# Designing a two-helix minibinder against an HTH araC/xylS-type domain

The target is a bacterial HTH araC/xylS-type domain-containing protein.

Target sequence: MLLSKSGDTLFNLADQEGRYGRIAAVLQEIHTNYSSTLNVADLANAANMSVSSFHTAFRNVTLESPIQYIKKVRLNKGRELICFQGKRVNEAADMVGYSSAAQFSREFKRQFNLAPKDAAHQAA

Starting minibinder, the first reference: MSKAERNRKAFRKLKRIKAKIKAVKRAIEDGDDDDDDVRRRRLRRLLRLDKQFLQAIGRIIEILLN

Here is the predicted structure of the unmutated complex.
Amino acid sequence: MLLSKSGDTLFNLADQEGRYGRIAAVLQEIHTNYSSTLNVADLANAANMSVSSFHTAFRNVTLESPIQYIKKVRLNKGRELICFQGKRVNEAADMVGYSSAAQFSREFKRQFNLAPKDAAHQAA
Amino acid sequence: MSKAERNRKAFRKLKRIKAKIKAVKRAIEDGDDDDDDVRRRRLRRLLRLDKQFLQAIGRIIEILLN
Repeated sequence: MLLSKSGDTLFNLADQEGRYGRIAAVLQEIHTNYSSTLNVADLANAANMSVSSFHTAFRNVTLESPIQYIKKVRLNKGRELICFQGKRVNEAADMVGYSSAAQFSREFKRQFNLAPKDAAHQAA
Repeated sequence: MSKAERNRKAFRKLKRIKAKIKAVKRAIEDGDDDDDDVRRRRLRRLLRLDKQFLQAIGRIIEILLN
């Protein structure tokens, strides 16, 4: 969120009709296609922004970089698959777009402070 | 409530959730010698907060697109 002289009011009115509406559309794309290869430059282009402006606007809306946000979405879906759908760690990694179960497990632990196998036991 | 008001409220909630996540992560990392019950409680809280963060983003998306 931008802290301007008019603060939240200016941000909400102007940005809903423009840039932040386009960011919201990109967020929908991420939520729909998180398991696919998502290229930040292509997302910025879809939002009709430079990569630099896209990063700034995306962080203002989500408080995350685009790459960090995509990881968060993938890892939360992976957690659901493991904890509530009984998927094995390697299956969940593949289903959410990781080519390496080892990388998935490292990122999962970074995000949740708990290894994927331990998260499965805790949910049970 | 106006769209602008709903958006401001959703944004403030998102900021609060992120601050709580940061604080809980720090507590987990600093508490190597905490007992197992304290660690488990913090891990469960972190999992709930991560879910709430994505739900709050979902709310912001709905407001911005509608």

Both the structures and the binding effects described here, however plausible, are computed and have not been measured.

## Asp50 and the target's Lys72

The first candidate carries one change, D50T, in the binder's helix 2. In the reference, Asp50 forms a salt bridge with the target's Lys72, hydrogen-bonds to its Gln111 and rests against its Phe112. The change is predicted to be strongly deleterious, and the reference stays. The model no longer places the binder with confidence, so there are no new contacts to read. Threonine is both shorter and uncharged, so it probably gives up the pairing with Lys72 and the reach towards Gln111 together.

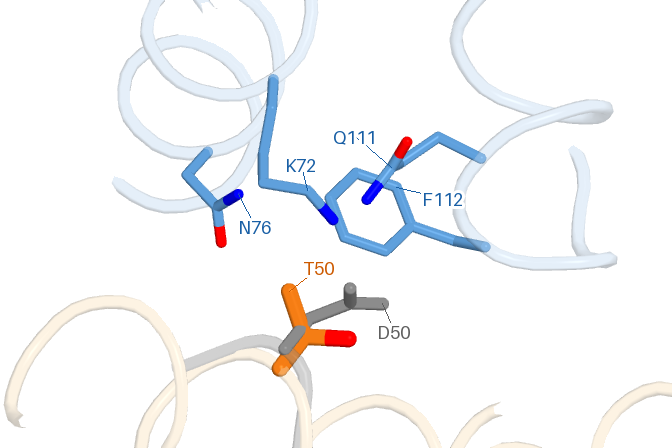
Close-up of D50T laid onto the earlier design's pose, with the old side chain gray, the new one orange, and the target's Lys72, Asn76, Gln111 and Phe112 blue. Throughout, dashed lines are the polar contacts of just the one model drawn; the text follows the consensus of the predictions, so the two can differ.

## Helix 1 and the target's Tyr20

F11W and L64Q are made together. Phe11, in helix 1 of the binder, lies against the target's Asn60 and Val61, while Leu64, near the end of helix 2, sits on Tyr20 and Ala24. Predicted affinity falls sharply, and the reference is kept. The whole binder shifts. Trp11 now meets the target's Tyr20 and Val61, Gln64 has only a slight contact with Ala24, and the binder's Leu14 loses Thr62 and Leu63. Lys18 moves its hydrogen bond from the backbone of Leu63 to that of Asn60. A polar glutamine is a likely poor substitute for leucine here, but the pair cannot be separated.

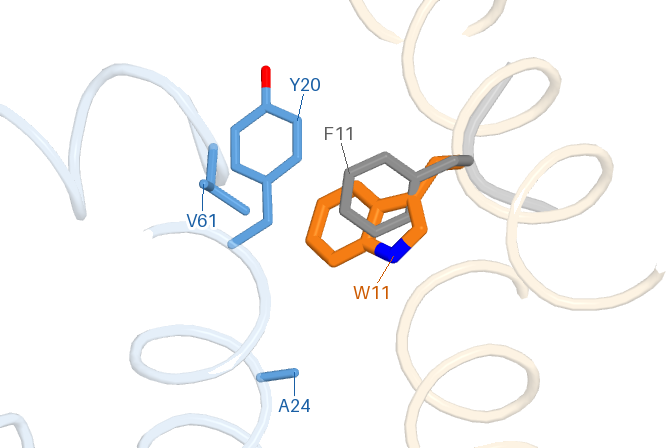
Close-up of F11W, with the old binder laid onto the new pose and the target's Tyr20, Ala24 and Val61 drawn.

Two arginines in helix 1 change next, as R8Y and R12Y. Arg8 lies against the target's Asp8; Arg12 has no steady contact with the target. This candidate ranks better and becomes the new reference. Tyr8 makes only a slight contact with the target's Phe11, and Tyr12 makes no steady one, although the binder's own Phe11 now also reaches the target's Leu10. These contacts do little to explain the predicted gain. Less crowding of positive charge in a helix rich in lysine and arginine is one possibility.

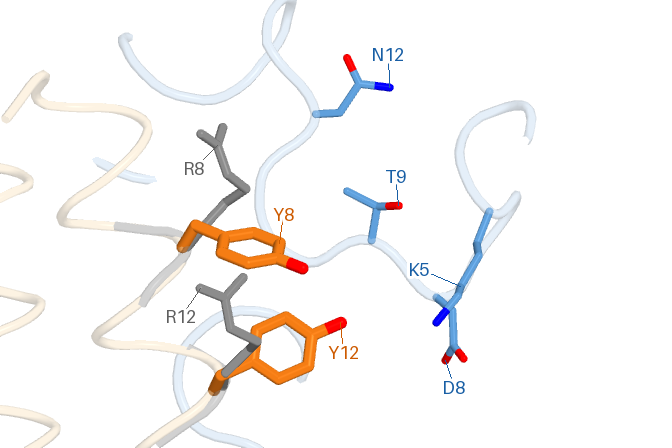
Close-up of R8Y and R12Y, with the target's Lys5, Asp8, Thr9 and Asn12 drawn.

## Helix 2 along Tyr69 and Phe112

The next candidate combines R44E and I57M, both in helix 2. Arg44 has no steady contact with the target, whereas Ile57 sits on the target's Thr62 and Tyr69. The pair is predicted to be neutral, so the reference does not move. Met57 keeps both of the isoleucine's contacts, Glu44 remains free of the target, and Tyr8 settles more firmly on the target's Phe11. Methionine is also hydrophobic and of similar size, which probably explains why so little changes.

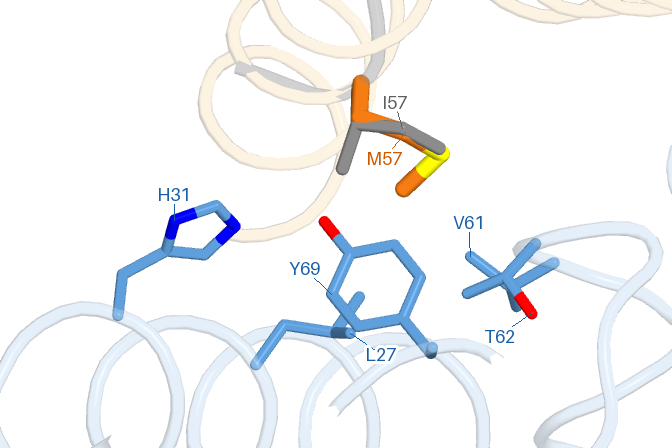
Close-up of I57M, with the target's Leu27, His31, Val61, Thr62 and Tyr69 drawn.

Position 57 changes again, this time as I57A alongside L47A. In the reference, Leu47 rests on the target's Arg79 and Phe112, and Ile57 on Thr62 and Tyr69. The double change is expected to reduce affinity and is not carried forward. Ala47 keeps Arg79 but loses Phe112, and Ala57 keeps Tyr69 but loses Thr62, while Asp50 gains a contact with Gln111. The likely reason is size: alanine covers less of the target's surface. How the loss divides between the two positions is unknown.

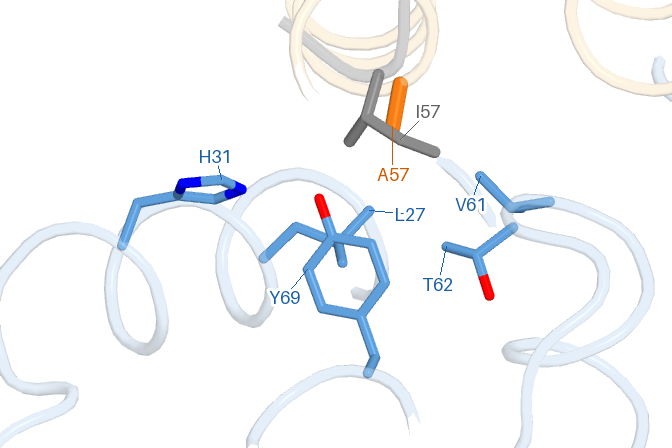
Close-up of I57A, with the target's Leu27, His31, Val61, Thr62 and Tyr69 drawn.

## Asn113 and Tyr20

K3Q and I28A both fall in helix 1. Lys3 does not steadily touch the target; Ile28 lies against Asn113, in a loop of the target. Together they are predicted to impair binding, and the reference holds. Ala28 still meets Asn113, but Lys25 loses its hydrogen bonds to the backbone of the target's Arg110 and Gln111, and Leu43 exchanges Asn113 for Phe112. Gln3, like the lysine before it, stays clear of the target. The smaller alanine may support this corner less well, though no candidate tests it alone.

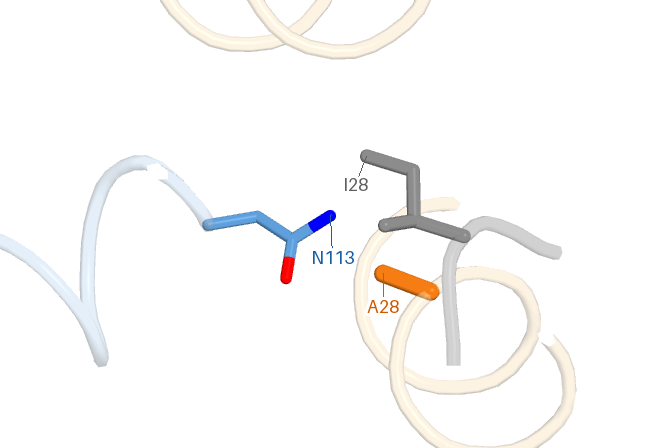
Close-up of I28A, with the target's Asn113 drawn.

Leu64 is the only residue altered in the L64Y candidate. The leucine sits on Tyr20 and Ala24, both in a helix of the target. The tyrosine ranks worse, and the reference is unchanged. It keeps both contacts and adds Glu17 and Gly21; nearby, Ile57 gains the target's Leu27 and Leu65 gains Ala25, while the binder's Phe11 loses Leu10. Added contacts therefore do not bring a predicted gain. Tyrosine's bulk and its polar hydroxyl may suit this spot less well than a compact leucine.

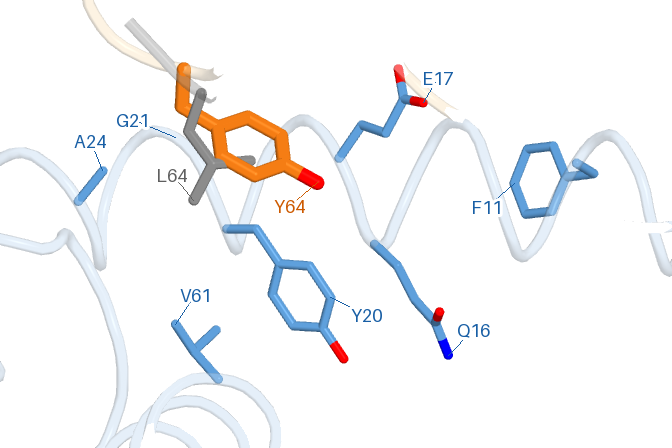
Close-up of L64Y, with the target's Phe11, Gln16, Glu17, Tyr20, Gly21, Ala24 and Val61 drawn.

Another candidate joins I28V to L64P. The outgoing Ile28 touches the target's Asn113, and the outgoing Leu64 touches Tyr20 and Ala24. Binding is predicted to be far weaker, and neither change is kept. The pose shifts, leaving both Val28 and Pro64 without steady contact. The binder's Phe11 trades the target's Leu10 and Leu63 for Tyr20, Leu14 loses Thr62, Asn7 hydrogen-bonds to Glu17, and Lys18 turns to the backbone of Asn60. Proline fits poorly within a helix, which is a plausible cause, but the valine's share is unresolved.

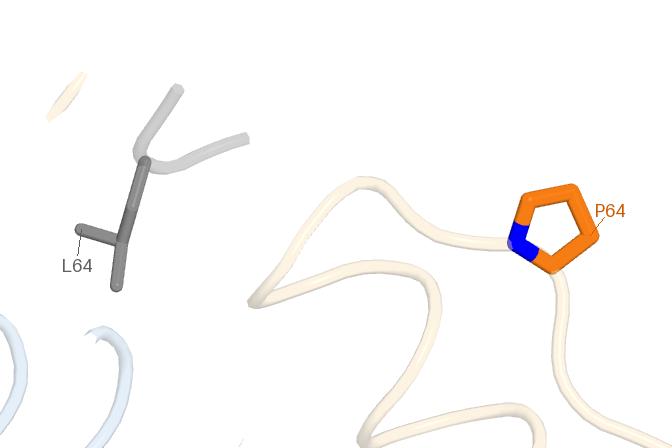
Close-up of L64P, with the old binder laid onto the new pose.

A4T alters a residue near the start of helix 1 that has no steady contact with the target. The change is predicted to be neutral, and the alanine stays. Thr4 gains no more than a slight contact with the target's Leu13. A small side chain replacing another small one at the edge of the interface probably has little to gain or lose.

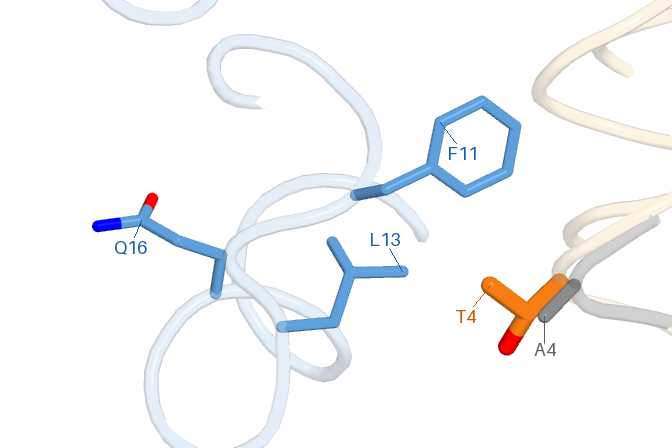
Close-up of A4T, with the target's Phe11, Leu13 and Gln16 drawn.

## The target's two loops, at Leu63 and Asn113

K15W and L46T arrive as a pair. Lys15, in helix 1, lies along the target's Leu63; Leu46, in helix 2, covers Phe112 and Asn113. The candidate ranks far worse, leaving the reference in place. The binder cannot be placed confidently, so no replacement contacts can be described. Threonine is smaller and more polar than leucine and probably matches Phe112 less well, yet the much larger tryptophan at 15 could be equally to blame.

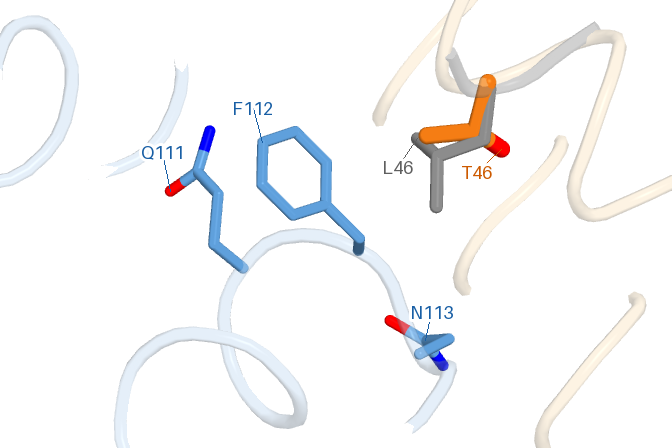
Close-up of L46T laid onto the earlier design's pose, with the target's Gln111, Phe112 and Asn113 drawn.

With L43A, a single leucine of helix 2 is cut back. Leu43 rests on the target's Asn113 and Leu114. The change is expected to make little difference to affinity, and the reference keeps its leucine. Ala43 still touches Leu114 but not Asn113, and Lys25 loses its hydrogen bond to the backbone of Arg110. The contact with Leu114 survives the loss of size, which may be why the predicted cost is so small.

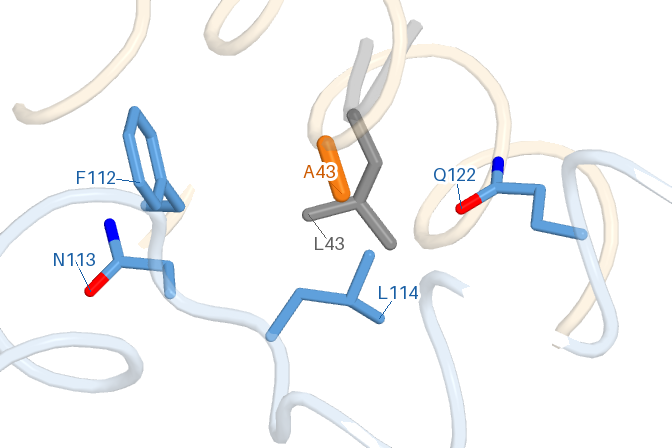
Close-up of L43A, with the target's Phe112, Asn113, Leu114 and Gln122 drawn.

F11M and K25T both change helix 1. The binder's Phe11 meets the target's Leu10, Phe11 and Leu63, while Lys25 hydrogen-bonds to the backbone of Arg110 and Gln111. Predicted affinity drops severely, and the reference remains. Again no trustworthy placement results. Threonine is much shorter than lysine and probably cannot make the same hydrogen bonds, but the methionine changed at the same time, so the fault cannot be assigned.

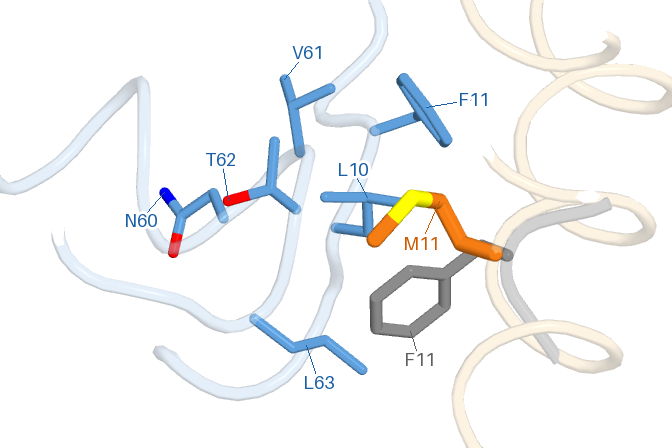
Close-up of F11M laid onto the earlier design's pose, with the target's Leu10, Phe11, Asn60, Val61, Thr62 and Leu63 drawn.

## Around Tyr69, Leu63 and His31

L54W enlarges a helix 2 side chain that already touches Tyr69, Lys72, Val73 and Asn76 along one helix of the target. It is predicted to improve binding and becomes the new reference. Trp54 keeps all of those contacts and adds His31. In exchange, Asp50 loses its salt bridge with Lys72 and its contact with Phe112, and Phe53 loses Glu64. The broad aromatic side chain probably covers more of the target beside Tyr69 and His31, enough to outweigh those losses.

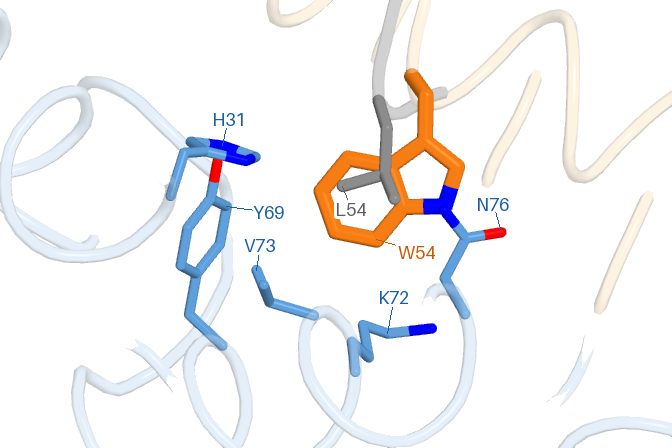
Close-up of L54W, with the target's His31, Tyr69, Lys72, Val73 and Asn76 drawn.

K15E and R39Q are made in the same candidate. Lys15 lies along the target's Leu63, and Arg39, in helix 2, makes slight contact with Asn113 and Leu114. The result is predicted to be highly deleterious, so both original residues stay. No confident placement survives. The lysine's positive charge has become negative close to the target's acidic Glu64, the neighbor of Leu63 in sequence. That reversal is a reasonable suspect, but the loss of Arg39's charge may also contribute.

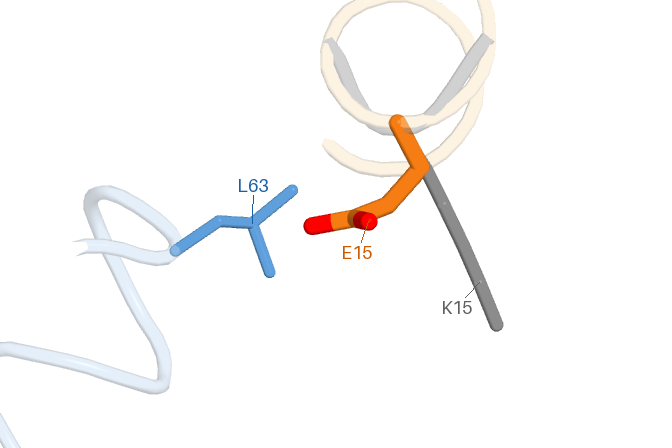
Close-up of K15E laid onto the earlier design's pose, with the target's Leu63 drawn.

G58D puts an acidic side chain in helix 2 where glycine has no steady contact with the target. Predicted affinity is essentially unchanged, and the reference keeps glycine. Asp58 touches His31 only slightly, while Trp54 loses its contact with that same residue. Glu5, in helix 1, gains the target's Leu3. The new contact seems merely to replace the old one, which would fit the neutral result.

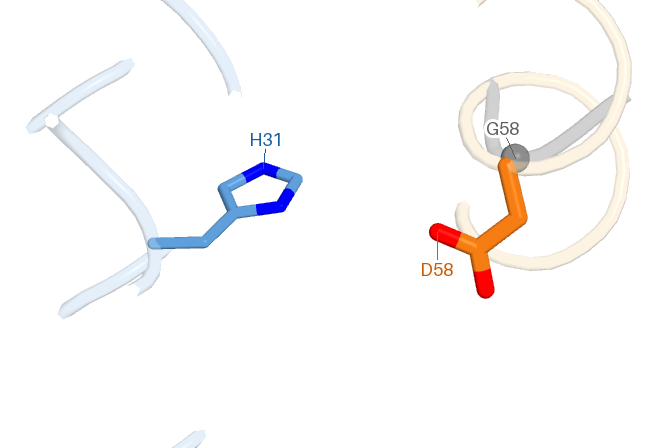
Close-up of G58D, with the target's His31 drawn.

## Tyr20, Phe11 and Gln111

L64Q now appears without a partner. In the current reference, Leu64 sits on the target's Tyr20, Ala24 and Val61. The glutamine is predicted to impair binding, and the leucine is retained. Gln64 still meets Tyr20 and Ala24, adds Gly21 and hydrogen-bonds to its backbone, but gives up Val61. Placing a polar side chain among largely hydrophobic neighbors probably costs more than the hydrogen bond returns. Glutamine is thus unfavorable here even without Trp11.

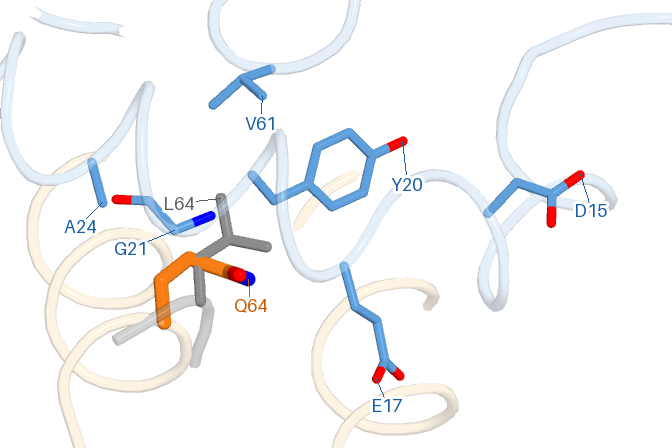
Close-up of L64Q, with the target's Asp15, Glu17, Tyr20, Gly21, Ala24 and Val61 drawn.

A4M and F11R return to helix 1. Ala4 has no steady contact, and the binder's Phe11 touches the target's Leu10 and Leu63. This pair ranks level with the reference, which is kept. Met4 finds no steady partner, while Arg11 lies against Asn60 and hydrogen-bonds to its backbone. That polar contact may compensate for the hydrophobic ones lost with the phenylalanine.

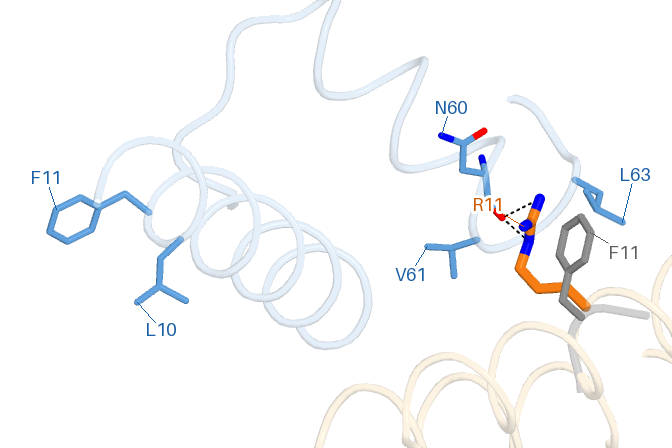
Close-up of F11R, with the target's Leu10, Phe11, Asn60, Val61 and Leu63 drawn.

N7F and D50Q change one residue in each helix. Asn7 has no steady contact with the target, and Asp50 retains only its hydrogen bond to Gln111. The combination is predicted to be beneficial and becomes the reference. Phe7 sits on the target's Phe11 and Tyr20. The Gln50 side chain hydrogen-bonds to the backbone of Gln111 and rests on Phe112, although Phe53 loses Lys72. New aromatic contact at position 7 is a likely contributor, but the share owed to each change is unknown.

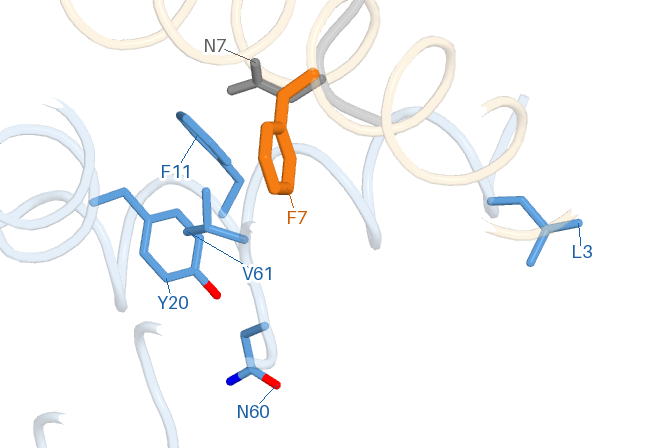
Close-up of N7F, with the target's Leu3, Phe11, Tyr20, Asn60 and Val61 drawn.

The best design overall is this reference, which combines N7F, R8Y, R12Y, D50Q and L54W. It is predicted to bind far better than the starting minibinder.

Final minibinder: MSKAERFYKAFYKLKRIKAKIKAVKRAIEDGDDDDDDVRRRRLRRLLRLQKQFWQAIGRIIEILLN

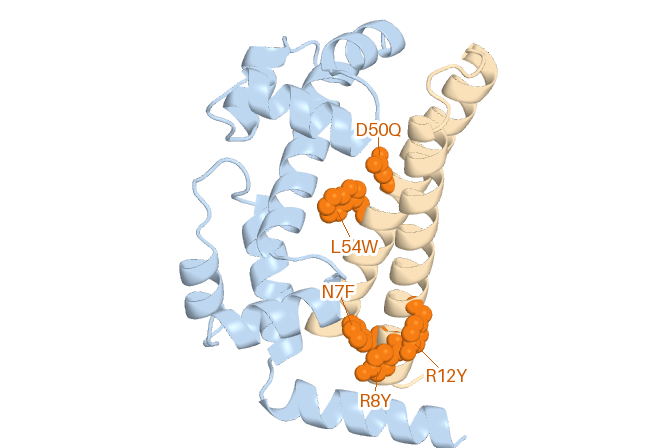
The whole final complex, with the target pale blue, the binder pale orange, and the side chains that differ from the start shown as orange spheres.

## What this target wants from a binder

The predictions favor a hydrophobic face on helix 2, with polar and charged side chains serving the edges. Leucine at 64 is the clearest requirement: tyrosine and glutamine each rank worse alone, and proline appears in a much weaker pair. At 54, tryptophan is favored over leucine along Tyr69, Lys72, Val73 and Asn76. Position 57 appears to accept isoleucine or methionine, while alanine there is suspect because it was tried only alongside L47A. Leucines at 46 and 47 suit Phe112, though their replacements were never tested alone. Leucine at 43 can shrink to alanine at little predicted cost.

Position 50 needs a side chain that can reach Gln111. Threonine fails in the predictions, while glutamine sits in an improved pair, made after Trp54 had already displaced the salt bridge with Lys72.

On helix 1, the lysines deserve caution. Lys18 pairs with Glu64 and was never varied. Changes at Lys15 and Lys25 occur only in much weaker pairs, so keeping both is prudent rather than proven. Isoleucine at 28 is also best kept, since alanine and valine both appear in weaker pairs. Phenylalanine at 7 and tyrosines at 8 and 12 belong to improved combinations, but their separate effects are unknown. Position 11 is unsettled: tryptophan and methionine fall in much weaker pairs, yet arginine appears in a neutral one.

Above all, the predictions advise against polar or oversized replacements at 64, and against judging a change by how many contacts it adds.